A tryptophan near the end of the chain was the landmark of the site on bacterial molybdenum cofactor guanylyltransferase, the target of this nanobody series. Every structure and every effect on binding was predicted by computer, not measured.

Target: MDNITSTPRFSALILAGGQSSRMGQDKAQLLLNGQSLLQHMQQLASAAGASELLLSRNQPGYIEDTVPQAGPLAGILAALDHCSSPLLLVLPIDTPLLSSISLQRLLQQAMACNNAAHFEQSPLPCVLPVNAELKALITRQLQQGQRSVKALLAGLNAIAMAAPATELLNTNTPQDWQLCLNLFNNGEHYAKA

Starting nanobody: QLQLVESGGGLVQAGGSLRLSCTASGSTGLMGWFRQGPGKEREFVAVINYDGIYTYYVDSVKGRFTISRDNAKNTLYLQMNSLKSEDTAVYYCAANRLLEPDKIYWGKGTRVTVSS

The predicted pose of the binder on its target:
Amino acid sequence: MDNITSTPRFSALILAGGQSSRMGQDKAQLLLNGQSLLQHMQQLASAAGASELLLSRNQPGYIEDTVPQAGPLAGILAALDHCSSPLLLVLPIDTPLLSSISLQRLLQQAMACNNAAHFEQSPLPCVLPVNAELKALITRQLQQGQRSVKALLAGLNAIAMAAPATELLNTNTPQDWQLCLNLFNNGEHYAKA
Amino acid sequence: QLQLVESGGGLVQAGGSLRLSCTASGSTGLMGWFRQGPGKEREFVAVINYDGIYTYYVDSVKGRFTISRDNAKNTLYLQMNSLKSEDTAVYYCAANRLLEPDKIYWGKGTRVTVSS
């Protein structure tokens, strides 16, 4: 069947739990056009070609962190025990405008450089090479009280790629969506053409 | 440079249907429809992400309009059903280039007139 555009084999982890990924409540259940943010991100991971989907939240049926309120690094660490692929794509739930093609380019960059990759404006989404050194680094950073993906990416000297800025917009409500689109409508490109 | 060309506008009776198309000269990321009625400011109608997984509509058109896209043809669609006189407007296609989202391009518009 179609080799999904030479995208390397990867597992996808959606960070859907805890206070560090959202405002302390389960925003993954917020409805957008009759579909939750979690459902949107799951469909996006599938469209990007994920070989498996891992969900990280503190609820039955999901991968649970080993340390409550430990943040996204704890979620990644827990997921590594379940990861069956050499690459792990880590997705937030609050950027539904991401495209599968942007995610595939991150994956290609991480494979080509044999290193982690992310977009310049944000530590998430990111791609992490799955290996013992990653697990050891996360474990050390958590022991030292570091909990952010930004700190992890710095410790890995991760590759930062140019951002698809509109794809990284946080659209938590329909009103935020309309505001963001109005700001782009006032951009110079249309008026100067 | 990305060019967007809308088509499918016309005169239609209230309650009728129209399907608008917008063909892009290259690959697009985020795409959407806006409209400008007589004496009004341009307003958002609908948006769709690259994969077609996420769509969003202004409240006044929910349930009547459907946005869709065909990336193989670089074409955006708007199916408009149950048209009302207040839907009379020039409809504009907007998009950015795939993977280059720092500039929004606009079509020149297609006119929709809904008669009572």

The target's Trp177 sat in a helix, touched by the binder's Val47, Tyr54 and Tyr56. Each mutant of the binder was built on, and compared with, the best design so far.

## Position 99

Leu99 to Arg was predicted to weaken binding. Leucine had rested against the target's helical Arg105, and the mutant could not be placed reliably. Repulsion between two positive charges was a plausible cause.

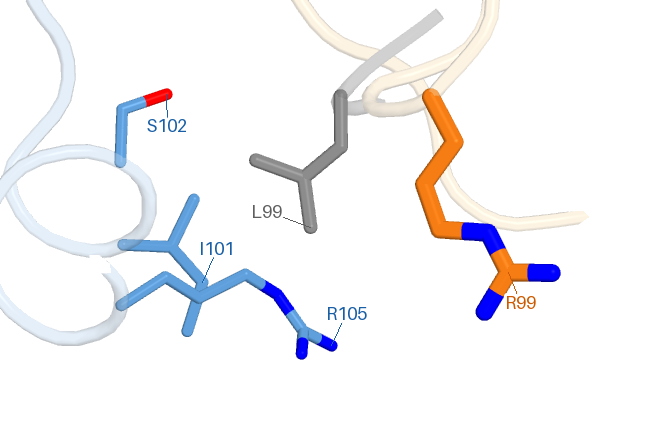
Leu99 to Arg overlaid on the earlier pose, with the old side chain gray, the new one orange, and target Ile101, Ser102 and Arg105 blue. Only one of the repeated predictions is pictured each time, with dashes for its possible hydrogen bonds; the text counts only contacts that most of the models share.

## Positions 54 and 102

Tyr54 to Arg with Asp102 to Asn was expected to reduce affinity. Tyr54 had occupied a largely nonpolar pocket of target Leu32, His40, Pro96, Leu97 and Trp177, while Asp102 had no consistent partner. No dependable pose emerged, perhaps because burying a charge there was costly.

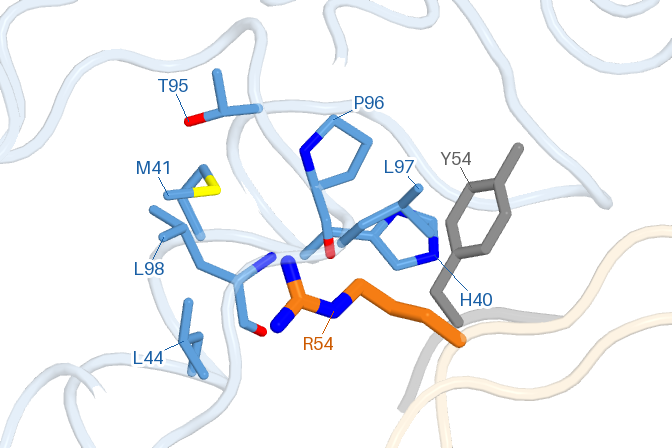
Tyr54 to Arg overlaid on the earlier pose, near target His40, Pro96 and Leu97.

## Positions 99 and 101

Leu99 to Trp with Pro101 to Val left predicted binding about the same. Tryptophan reached target Ile101 and Ser102 as well as Arg105, but valine only grazed target Pro164 and Ala165, where proline had packed. A gain may have offset a loss, and neither mutation was kept.

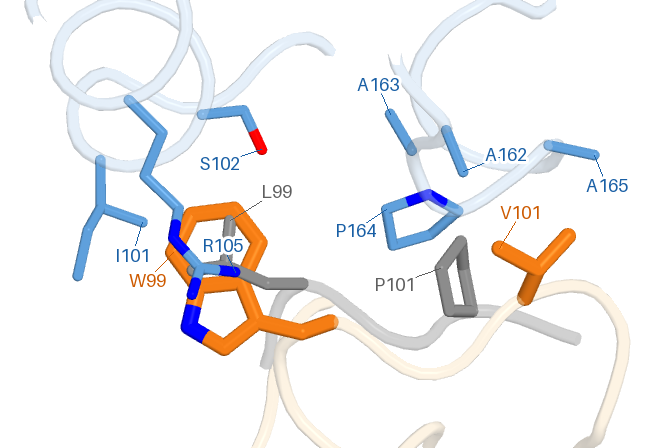
Leu99 to Trp and Pro101 to Val, with target Ile101, Arg105, Pro164 and Ala165.

## Positions 50 and 51

The mutant combining Tyr50 to Gln and Asp51 to Tyr was predicted to bind more weakly. Tyr50 had lain against target Ser99 and Ile101, and Asp51 had hydrogen-bonded to both backbone and side chain of target Ser100. The new pose was uncertain, but either loss could have mattered.

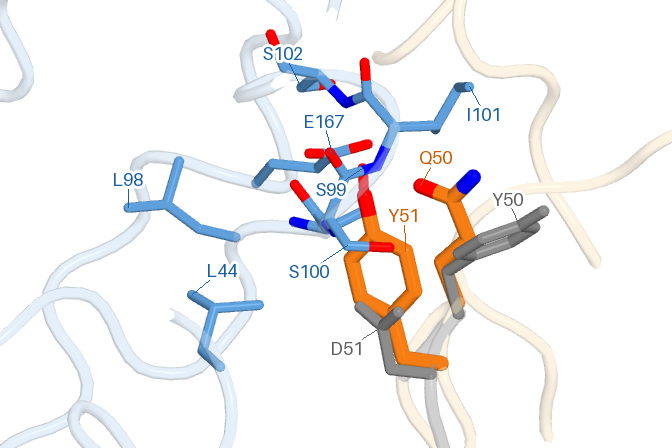
Tyr50 to Gln and Asp51 to Tyr overlaid on the earlier pose, near target Ser99, Ser100 and Ile101.

## Positions 49 and 96

Asn49 to Tyr with Asn96 to Ser was predicted to impair binding. Asn49 had touched target Leu97, whereas Asn96 only brushed target Thr166. The mutant found no convincing placement, possibly because the ring lacked room.

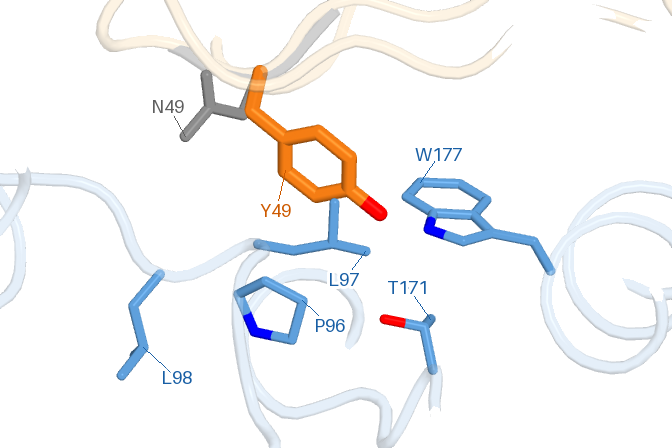
Asn49 to Tyr overlaid on the earlier pose, near target Pro96, Leu97 and Leu98.

## Positions 51 and 101

With Asp51 to Val and Pro101 to Leu, the modelled interface deteriorated. No reliable pose showed what became of proline's contacts. Valine's side chain could not hydrogen-bond to target Ser100, a second hint that Asp51 was useful.

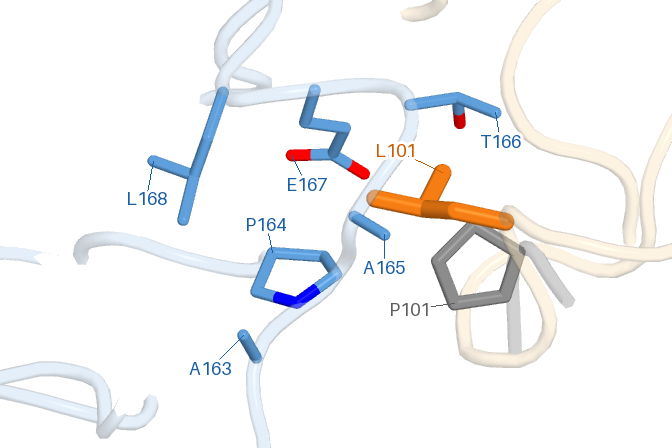
Pro101 to Leu overlaid on the earlier pose, near target Pro164, Ala165 and Thr166.

## Positions 54 and 101

Tyr54 to Phe with Pro101 to Asp was expected to enhance affinity. Phenylalanine kept the pocket contacts except target His40. Aspartate replaced proline's packing with hydrogen bonds to the backbone of target Ala165 and Thr166, at the start of a short helix. Exposed backbone amides at such places suit a carboxylate, so Asp101 seemed the likelier contributor, though it was not tested alone. Both mutations were carried forward.

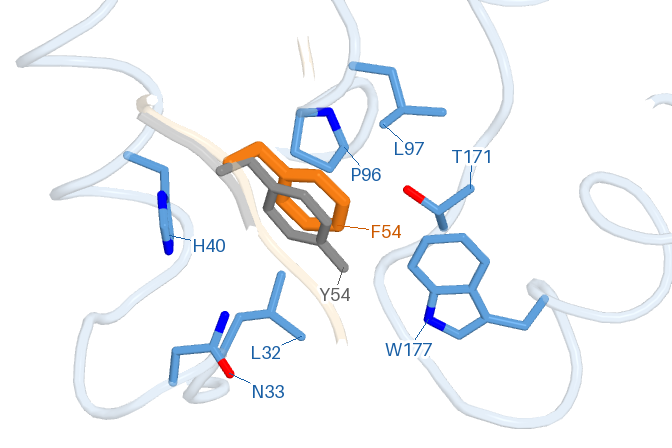
Tyr54 to Phe among target Leu32, Pro96, Leu97 and Trp177.

## Position 53

Ile53 to Arg was predicted to weaken binding greatly. Isoleucine had packed along a target helix at His40, Gln43 and Leu44, its backbone hydrogen-bonded to His40. The mutant had no trustworthy pose, suggesting that a long, charged side chain fitted this surface poorly.

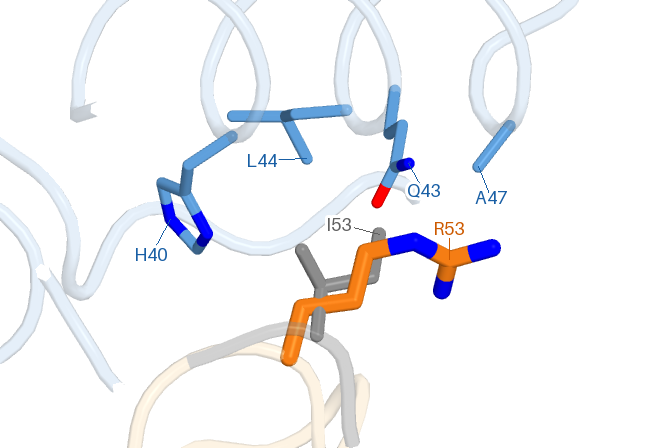
Ile53 to Arg beside target His40, Gln43, Leu44 and Ala47.

## Positions 101 and 104

The modelled interface deteriorated with Asp101 to Met and Ile104 to Tyr. Methionine touched target Pro164 but made neither backbone hydrogen bond, while tyrosine met target Phe184 as isoleucine had. The missing bonds offered the simpler explanation.

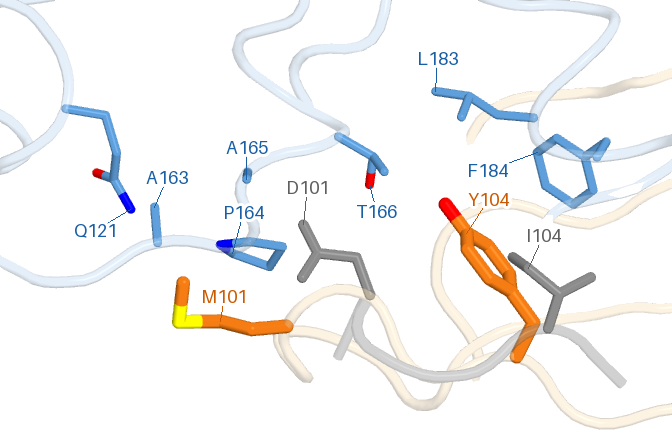
Asp101 to Met and Ile104 to Tyr, with target Pro164, Ala165, Thr166 and Phe184.

## Positions 54 and 56

Phe54 to Tyr with Tyr56 to Met was predicted to strengthen binding. The restored hydroxyl added hydrogen bonds to target Thr171 and Trp177 without sacrificing ring packing. Tyr56 had touched target Leu32 and Trp177; the more flexible methionine lay along Asn172, Thr173, Pro174 and Trp177. Either mutation could have helped, and this became the best design so far.

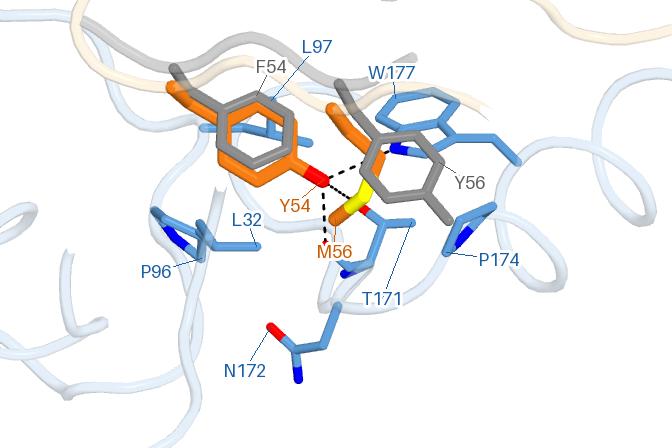
Phe54 to Tyr and Tyr56 to Met, with target Thr171, Asn172, Pro174 and Trp177.

## Histidine 54 and isoleucine 101

Tyr54 to His with Asp101 to Ile was expected to reduce affinity sharply. Histidine hydrogen-bonded to target His40 and still touched Pro96, but lost Leu32, Leu97, Thr171 and Trp177. Isoleucine offered only packing, against target residues 162 to 164. Disturbing two anchors together probably explained the large effect.

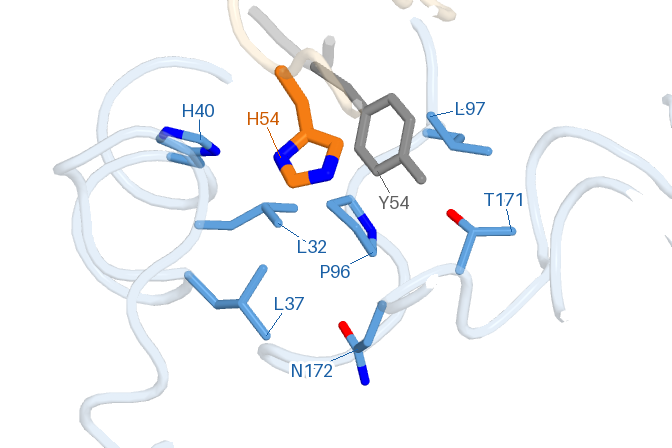
Tyr54 to His among target Leu32, His40, Pro96 and Thr171.

## Positions 53 and 99

Ile53 to Tyr with Leu99 to Asp was predicted to impair binding. Tyrosine shifted along the target helix from His40 toward Ala47. Aspartate gave up leucine's contacts with target Ile101, Ser102 and Arg105 and formed no lasting salt bridge. Position 99 apparently suited nonpolar packing more than either charge.

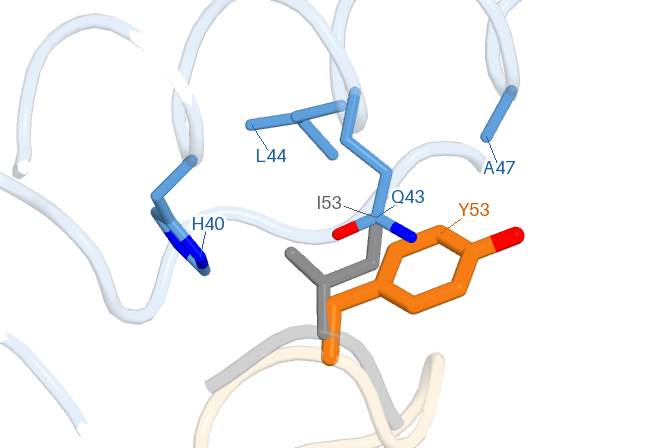
Ile53 to Tyr beside target His40, Gln43 and Ala47.

## Positions 49 and 55

With Asn49 to Val and Thr55 to Leu, the nanobody was predicted to bind more weakly. Valine lost the hydrogen bond to the backbone of target Leu98, and leucine kept only the backbone one of threonine's two bonds to target Asn33. The pose shifted, and binder Phe44 left target Pro174 and Trp177. The small polar side chains may have helped align the binder.

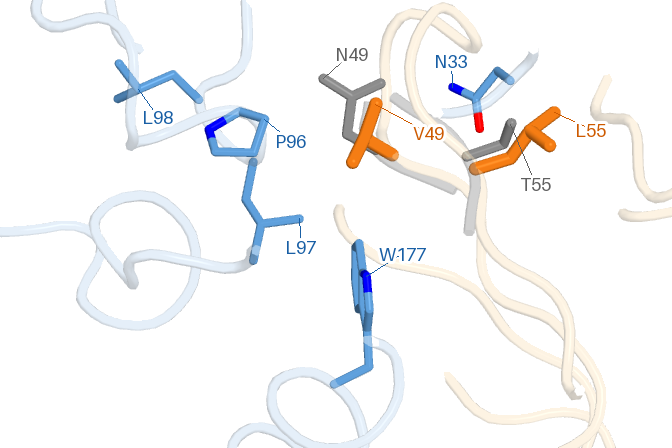
Asn49 to Val and Thr55 to Leu, with target Asn33, Leu97 and Leu98.

## Positions 30 and 54

Leu30 to Tyr with Tyr54 to His was predicted to impair binding severely. Both original residues had touched target Trp177, and the mutant could not be positioned with confidence. Histidine again looked a poor substitute in the pocket, though added bulk at position 30 may have contributed.

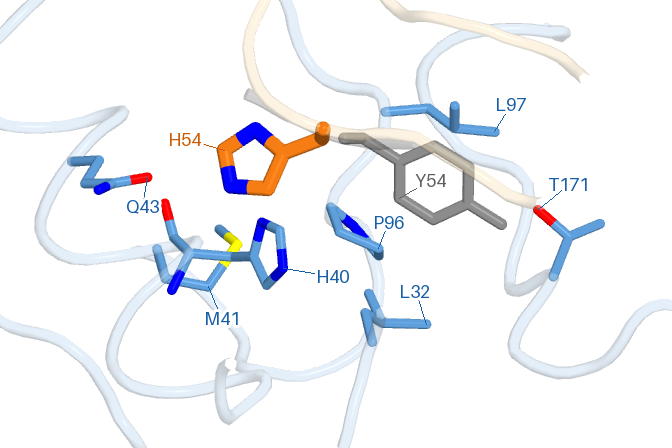
Tyr54 to His overlaid on the earlier pose, near target His40, Pro96 and Leu97.

## Phenylalanine 54 and serine 101

Tyr54 to Phe with Asp101 to Ser was expected to reduce affinity. Phenylalanine filled the pocket without tyrosine's hydrogen bonds, and serine bonded to the backbone of target Ala165 but not Thr166. Packing survived at both positions, which pointed to the lost polar contacts.

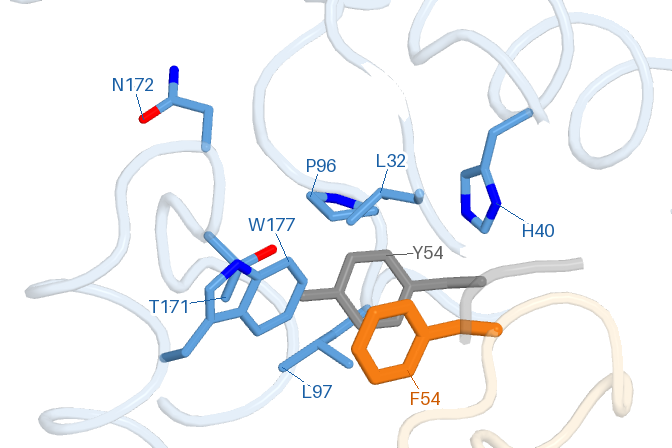
Tyr54 to Phe among target His40, Leu97, Thr171 and Trp177.

## Position 30

The modelled interface improved with Leu30 to Val. Leucine had touched target Trp177, whereas the shorter valine settled against Leu97, Thr166 and Glu167. That seemingly closer fit may have outweighed binder Tyr54's loss of contact with Trp177. Val30 was carried forward.

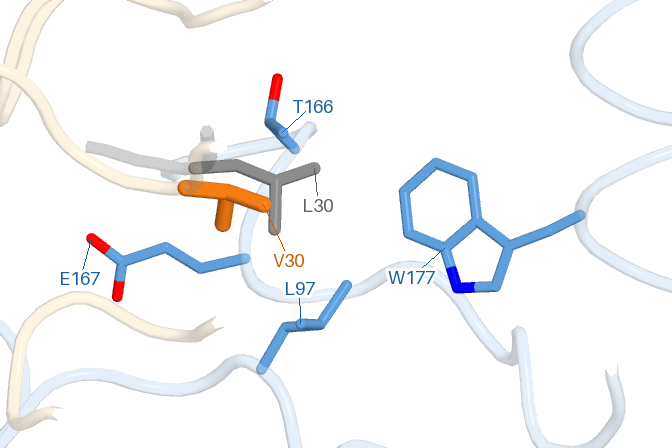
Leu30 to Val, with target Leu97, Thr166, Glu167 and Trp177.

## Positions 53 and 104

Ile53 to Ser with Ile104 to Val was predicted to weaken binding. Serine gained a hydrogen bond to target His40 but lost the packing against His40 and Gln43. Valine stayed on target Phe184 and added a backbone bond to Gly187. The new bonds apparently did not repay the lost nonpolar surface.

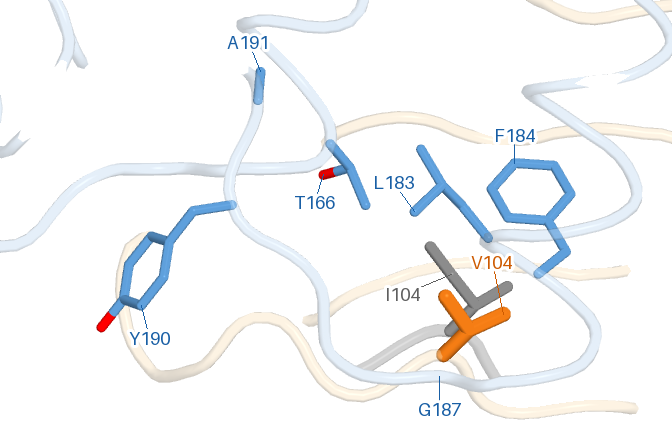
Ile104 to Val near target Phe184, Gly187 and Tyr190.

## The resulting design

The best design overall carried Leu30 to Val, Tyr56 to Met and Pro101 to Asp. It was predicted to bind far more tightly than the start, with a confidently modelled interface.

Final nanobody: QLQLVESGGGLVQAGGSLRLSCTASGSTGVMGWFRQGPGKEREFVAVINYDGIYTMYVDSVKGRFTISRDNAKNTLYLQMNSLKSEDTAVYYCAANRLLEDDKIYWGKGTRVTVSS

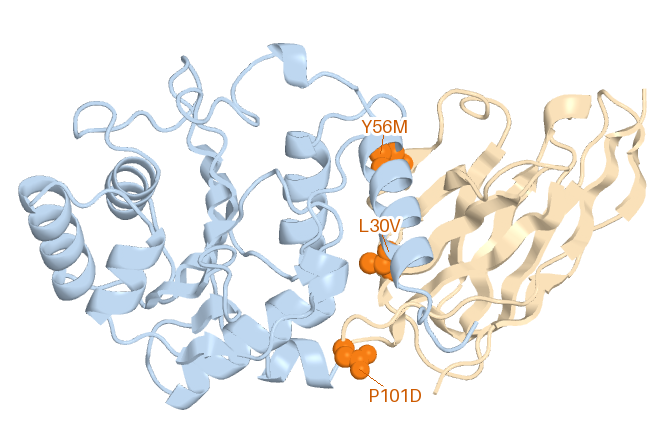
The final complex, with the target pale blue, the binder pale orange and side chains differing from the start as orange spheres.

## What the target wanted

At the centre, the predictions favored tyrosine at binder position 54, its ring among target Leu32, Pro96 and Leu97 and its hydroxyl reaching Thr171. Around it they favored nonpolar side chains of suitable size: compact Val30 against target Leu97, flexible Met56 against target Trp177, Ile53 on the target's His40 helix, and leucine or possibly tryptophan at 99 against target Arg105.

They also favored short hydrogen-bonding residues, with binder Asn49, Asp51 and Thr55 meeting target Leu98, Ser100 and Asn33, respectively. Binder Asp101 appeared to belong with these, although its backbone partners were not steady contacts in the final model. Most of these preferences were inferred from paired mutations.

The predictions argued against arginine at 53, 54 or 99, histidine at 54, aspartate at 99, and trading the short polar residues for nonpolar or bulky ones.